Student: How does a binder cover a greasy patch ringed by charges of both signs? That is the problem on this DUF7344 domain-containing protein from Halobellus inordinatus.

The target sequence is: MDDRRRRYVLYALAEDPEWTLQELATRLVAWEEGVEDDDVGPHCRERRYISLYHTHLPKLADEDVVEFDADAERITSGERAAEVIEFLAAVE

The starting minibinder, of 67 residues, is: SEFEREVEALKRELGDPEVERKLEAALEILRRKVEAGEIRSEEEARRLFRMILELARDRAEEKRAAQ

The predicted pose of the binder on its target:
């Protein structure tokens, strides 16, 4: 499950190079539960927000796959994002 | 080596020759980027490839579960 959420973050970055943490948490819930973004409840979003903030984004940032500004709660593509995104597209 | 054994184990677990070929191509691409200076070291390339392997394993598991 942890690898799946990190894979999803990369899919999100392939779609748009800039995300807020709240937007990303919403998309994670929508993907995992099979609902539209508008149907995502605040409790479900908060659970993903916490795991992204404390676990997934720091791990991706350590490998330069994302740029995570925790104070601004913004995520952008890191220096290594293109390599990982390109590979994921190739194995779809 | 431990890394090469990990790659071979993943290939057997996936059992998809096309995915295996793509993983080998990705490794060669990363090696070339190290030689060109686009990736700073072989160690960085290995860590990145290991992340790629983990993500590929998760995708393969997802596809099998969808059947």
């Amino acid at each position: 499950m942890d690898d799946r959420r990190r894979r999803y973050v990369l899919y999100a970055l392939a779609e748009d190079p800039e995300w807020t943490l709240q937007e990303l948490a919403t998309r994670l819930v929508a993907w995992e539960e099979g609902v539209e973004d508008d149907d995502v409840g605040p409790h479900c979003r908060e659970r993903r927000y916490i795991s992204l903030y404390h676990t997934h984004l720091p791990k991706l940032a350590d490998e330069d796959v994302v740029e995570f500004d925790a104070d601004a709660e913004r995520i952008t593509s890191g220096e290594r994002a293109a390599e990982v995104i390109e590979f994921l597209a190739a194995v779809e | 080596s431990e890394f090469e054994r990990e790659v071979e184990a993943l290939k057997r677990e996936l059992g998809d020759p096309e995915v295996e070929r793509k993983l080998e191509a990705a490794l060669e691409i990363l090696r070339r980027k190290v030689e060109a200076g686009e990736i700073r070291s072989e160690e960085e390339a290995r860590r990145l490839f290991r992340m790629i392997l983990e993500l590929a394993r998760d995708r393969a598991e997802e596809k099998r579960a969808a059947q």

Tutor: Every structure here is a computed model of the complex, and every outcome is a prediction drawn from it, not a measurement. The binder's second and third helices lie over target Val84, Phe87, Leu88 and Val91, with arginines and acidic residues around the rim.

Student: What does Asp58Leu do in the binder's third helix?

Tutor: The modelled interaction gets much weaker. Asp58 forms salt bridges with target Arg4 and Arg7, which leucine cannot make, and the variant has no reliable placement. The start remains the working design.

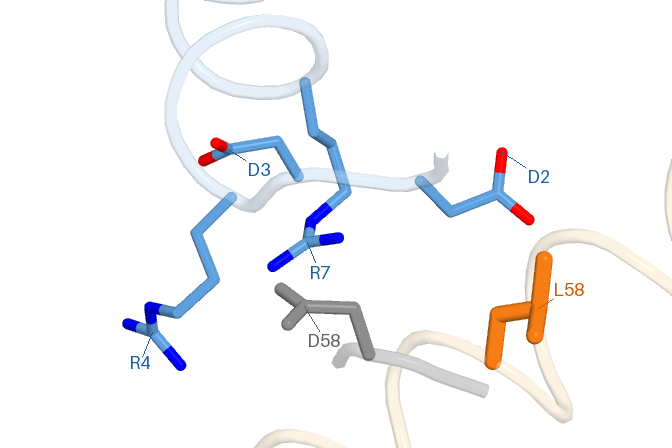
Asp58Leu, with the old side chain gray, the new one orange, and target Asp2, Asp3, Arg4 and Arg7 blue. In every panel, a dashed line is a polar contact in that particular model; some don't hold up in repeat predictions, and the text doesn't count them.

Student: And Leu30Phe/Asp58Glu/Arg59Asp?

Tutor: The modelled interface deteriorates sharply. Originally, Leu30 grazes target Glu83 and Arg59 pairs with target Glu92. Asp59 might repel that glutamate, and the longer Glu58 might fit the arginines poorly, but the placement is uncertain and no single substitution can be blamed.

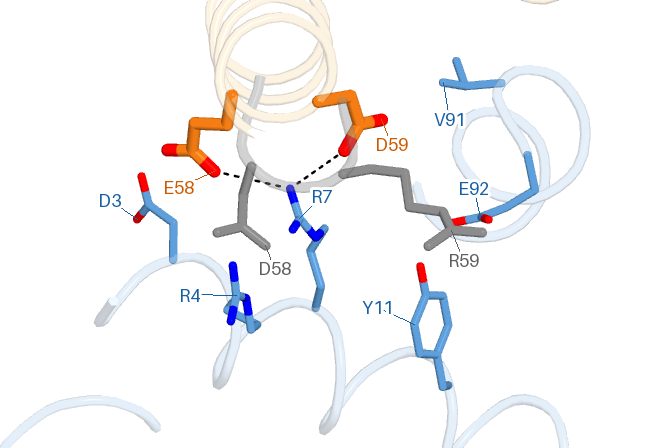
Asp58Glu/Arg59Asp near target Arg4, Arg7 and Glu92.

Student: What about Arg50Glu, also in the third helix?

Tutor: It is predicted to impair binding. Arg50 has no lasting contact with the target, and the variant cannot be positioned with confidence, so contacts don't explain this.

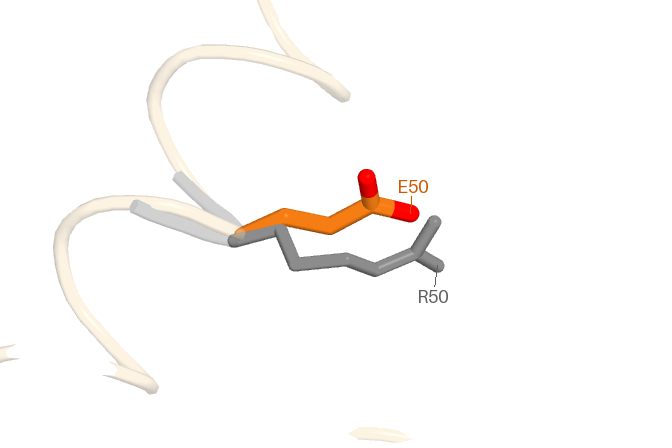
Arg50Glu, with no target residue near enough to draw.

Student: How does Ala26Val/Leu30Phe/Glu44Arg/Arg47Glu fare?

Tutor: The modelled interaction gets weaker, with no dependable arrangement. In the working design, Ala26 rests on target Phe87 and Arg47 bridges to target Glu63. Glu47 could turn that attraction into repulsion, though added bulk on the second helix may also matter.

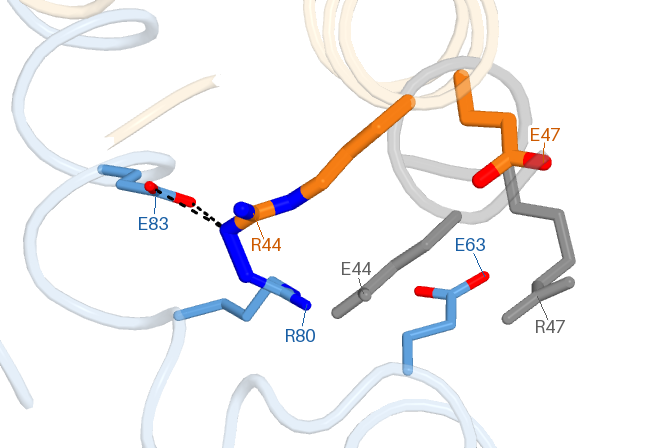
Glu44Arg/Arg47Glu near target Glu63, Arg80 and Glu83.

Student: Next is Glu4Asp/Leu10Tyr/Glu54Asp/Leu55Phe.

Tutor: The modelled interface improves, and this becomes the working design. Phe55 keeps leucine's contacts with target Asp3, Arg7 and Leu88 and adds Arg6 and Val84, while binder Ile52 leaves Val84. The larger ring plausibly fills the site better, but it isn't tested alone. The first-helix substitutions make no steady target contact, and position 54 still holds a negative charge near target Asp3.

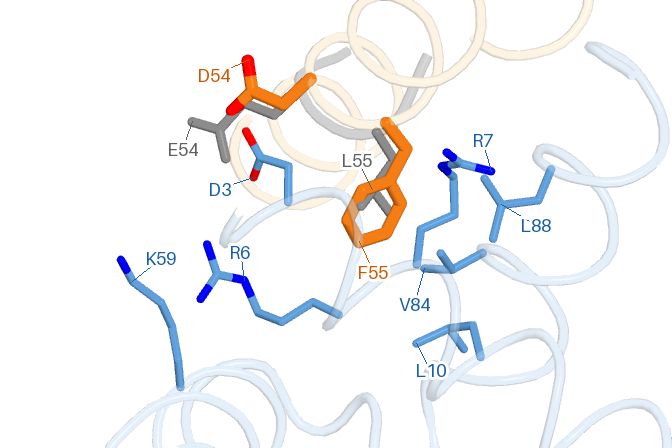
Leu55Phe/Glu54Asp among target Asp3, Arg6, Arg7, Val84 and Leu88.

Student: What if we add Lys33Tyr, on the second helix?

Tutor: That is predicted to impair binding. Lysine lies against target Glu83; tyrosine also reaches Phe87 and hydrogen-bonds to Glu86. Elsewhere, binder Ala26 loses Phe87, and binder Lys22 moves its hydrogen bond from the backbone of target Ala90 to that of Glu92. The rearrangement may cost more than the ring gains.

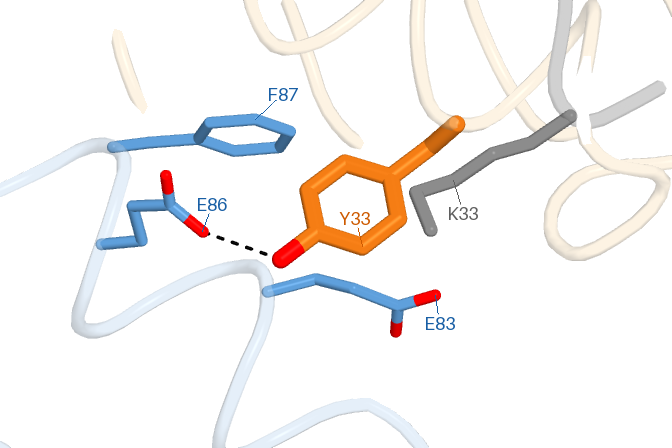
Lys33Tyr beside target Glu83, Glu86 and Phe87.

Student: And Met51Tyr/Phe55Ala/Asp58Glu?

Tutor: The modelled interaction becomes far weaker, and no trustworthy complex emerges. Alanine removes Phe55's broad packing, a likely cost. But the round also alters Met51, which touches target Leu60, Glu63 and Val65, and lengthens the salt-bridging Asp58.

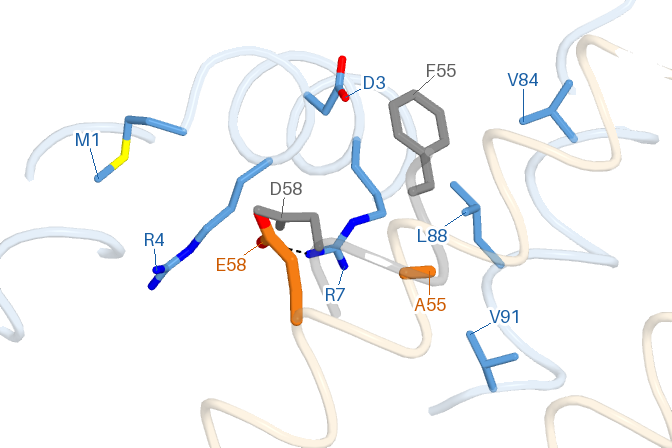
Asp58Glu/Phe55Ala near target Asp3, Arg4, Arg7, Val84 and Leu88.

Student: What does Glu62Val do, late in the third helix?

Tutor: It is predicted to impair binding severely. Glu62 lies against target Arg4, pairs with Arg7 and hydrogen-bonds to Tyr8. Valine's short, nonpolar side chain can make neither polar link, which may be why the binder finds no clear position.

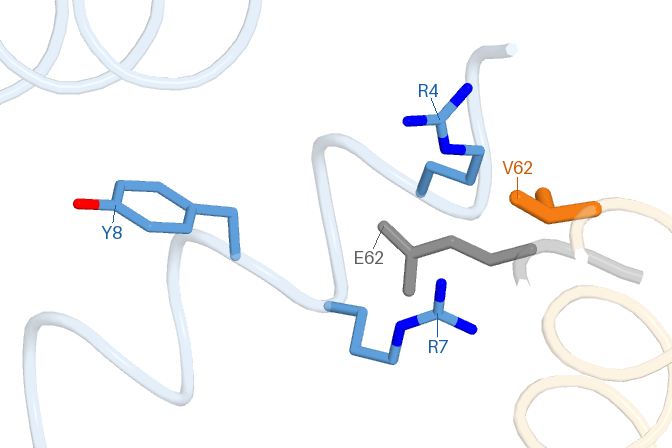
Glu62Val beside target Arg4, Arg7 and Tyr8.

Student: How about Glu44Arg by itself?

Tutor: The modelled interaction gets stronger, so Arg44 joins the working design. Glutamate at this third-helix position sits near target Asp64, a like charge. Arginine forms a salt bridge there and hydrogen-bonds to the backbone of target Asp62, apparently turning repulsion into attraction. Its companions in the earlier round may have masked that benefit.

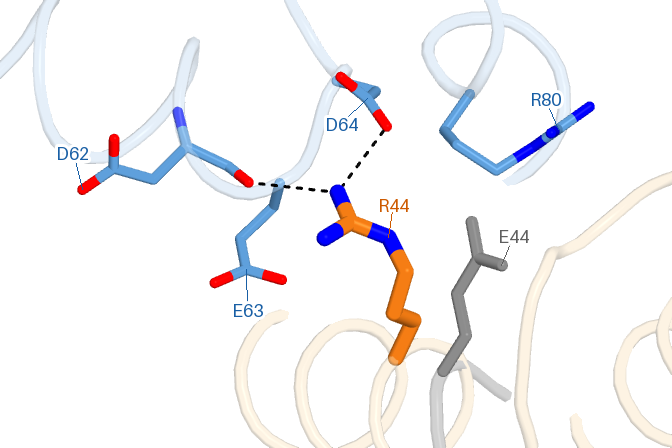
Glu44Arg near target Asp62, Glu63, Asp64 and Arg80.

Student: Then Phe3Tyr/Lys33Tyr/Arg44Glu?

Tutor: The modelled interface deteriorates. The binder shifts, with Glu44 pairing with target Arg80 in place of arginine's links to Asp62 and Asp64. Tyr33 gives up lysine's salt bridge to target Glu83 but reaches Glu86 and Phe87, while Tyr3 makes no steady contact. These trades seem not to pay here.

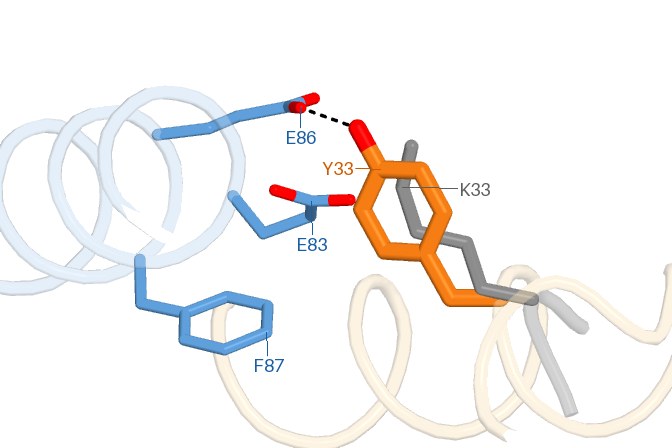
Lys33Tyr near target Glu83, Glu86 and Phe87, with the old binder laid onto the new pose.

Student: What does Asp58Leu do in the present working design?

Tutor: Again the modelled interaction is much weaker. The binder shifts, and leucine lies against target Asp3, Arg4 and Arg7. In this setting, that packing apparently cannot repay the loss of aspartate's salt bridges.

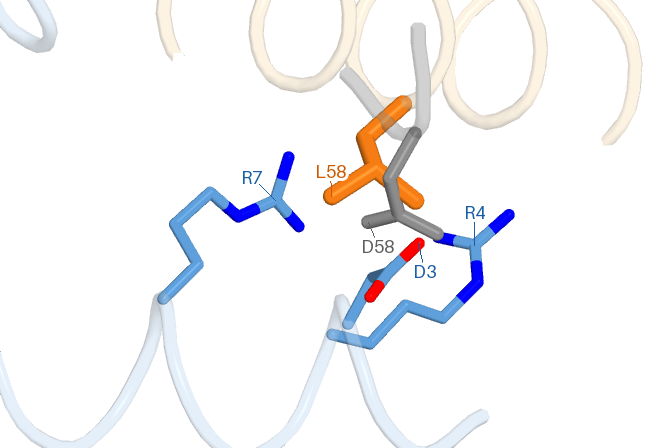
Asp58Leu beside target Asp3, Arg4 and Arg7.

Student: And Ile52Leu/Asp54Phe/Glu62Tyr?

Tutor: The modelled interface deteriorates badly, leaving the new contacts uncertain. Losing Glu62's bridge to target Arg7 would fit the valine result. However, reshaping Ile52 against target Val84 and Phe87, or placing a ring near target Asp3, could contribute.

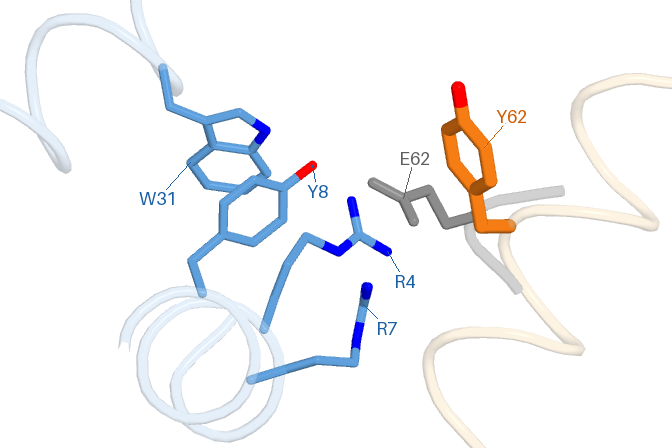
Glu62Tyr near target Arg4, Arg7, Tyr8 and Trp31, with the variant laid onto the earlier design's pose.

Student: What about Arg47Lys/Phe55Met/Lys63His?

Tutor: Together they are predicted to impair binding greatly. Each replaces a contacting residue: Arg47 pairs with target Glu63, Phe55 covers Val84 and Leu88, and Lys63 hydrogen-bonds to the backbone of Val91. With no reliable model of the variant, their effects can't be separated.

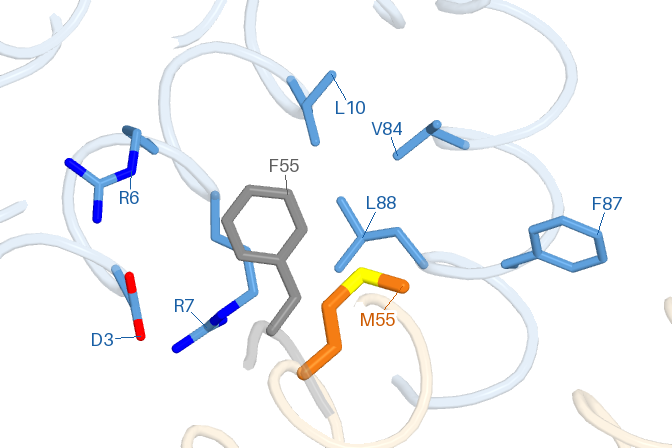
Phe55Met among target Arg7, Leu10, Val84, Phe87 and Leu88.

Student: How does Lys33Tyr alone fare with Arg44 present?

Tutor: The modelled interaction gets far weaker. Tyrosine touches only target Glu83, losing lysine's salt bridge without gaining the Glu86 hydrogen bond, which may explain the drop. Binder Ile29 and Leu30 meet target Phe87 as Leu23 leaves it.

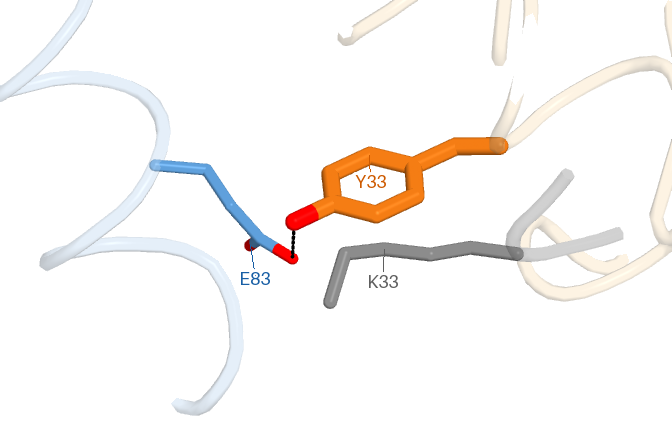
Lys33Tyr beside target Glu83.

Student: And Lys33Tyr/Arg44Glu/Asp58Leu?

Tutor: This combination is predicted to improve binding and becomes the working design. The binder shifts. Tyr33 lies across target Glu83, Glu86 and Phe87 and hydrogen-bonds to Glu86, Glu44 pairs with target Arg80 where Arg44 paired with Asp64, and Leu58 rests on target Asp3 and Arg7 without aspartate's bridges.

This sequence differs from the first Lys33Tyr variant only by Asp58Leu. So leucine helps alongside Tyr33 and Glu44, although it hurts in both designs carrying Lys33. Perhaps it suits the position the binder adopts with those partners.

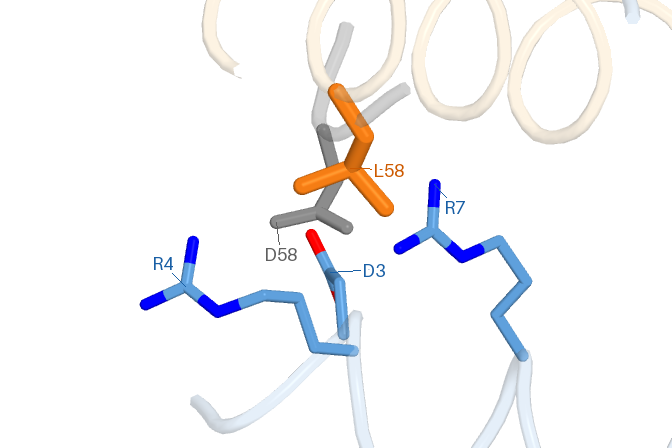
Asp58Leu near target Asp3, Arg4 and Arg7.

Student: What does Glu38Lys/Met51Lys/Glu62Gln do?

Tutor: The modelled interface deteriorates steeply, with no convincing placement. In the working design, loop residue Glu38 has a backbone hydrogen bond with target Arg80, Met51 covers target Val84, and Glu62 pairs with target Arg7. Lysines near an arginine and a nonpolar surface could both be costly, as could neutralizing Glu62.

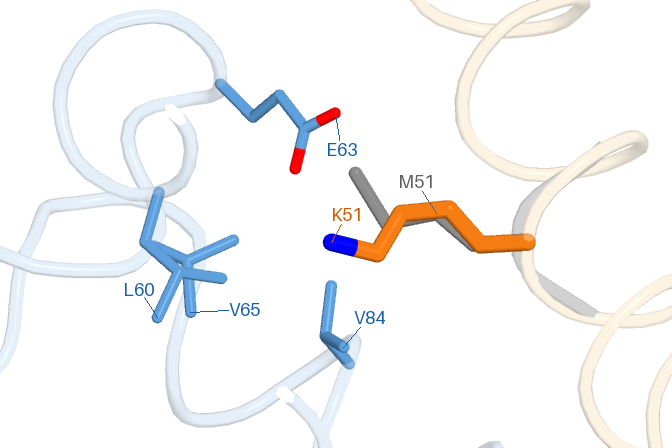
Met51Lys near target Leu60, Glu63, Val65 and Val84, with the variant laid onto the earlier design's pose.

Student: Which design comes out best overall?

Tutor: The one carrying Glu4Asp/Leu10Tyr/Lys33Tyr/Glu54Asp/Leu55Phe/Asp58Leu, with position 44 back to glutamate. Its predicted binding is far better than the start's, and its interface is modelled with confidence.

Its sequence is: SEFDREVEAYKRELGDPEVERKLEAALEILRRYVEAGEIRSEEEARRLFRMILDFARLRAEEKRAAQ

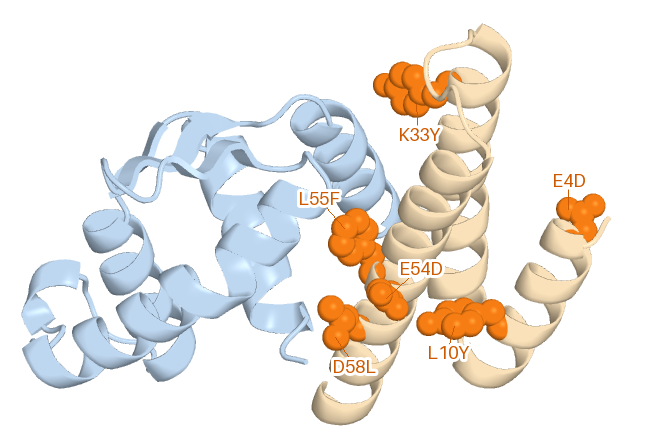
The final complex, with the target pale blue, the binder pale orange, and side chains that differ from the start as orange spheres.

Student: So what does this target want from a binder?

Tutor: The predictions favor a nonpolar center. An aromatic Phe55 meets target Leu10, Val84, Phe87, Leu88 and Val91, while binder Met51 covers Val84 and binder Ile29, Leu30, Leu48 and Ile52 surround Phe87.

At the rim, they favor complementary charges: binder Glu62 with target Arg7, Glu44 with Arg80, and Arg57 with Asp3. Tyr33 and Leu58 are favored together, alongside Glu44; each added without the other impairs predicted binding. With Lys33, aspartate at 58 and arginine at 44 do better.

They argue against removing Glu62's charge or reversing Arg50's. More tentatively, since these come only in groups, avoid replacing Phe55 with a smaller or nonaromatic side chain, putting a charge at 51, or replacing Arg47.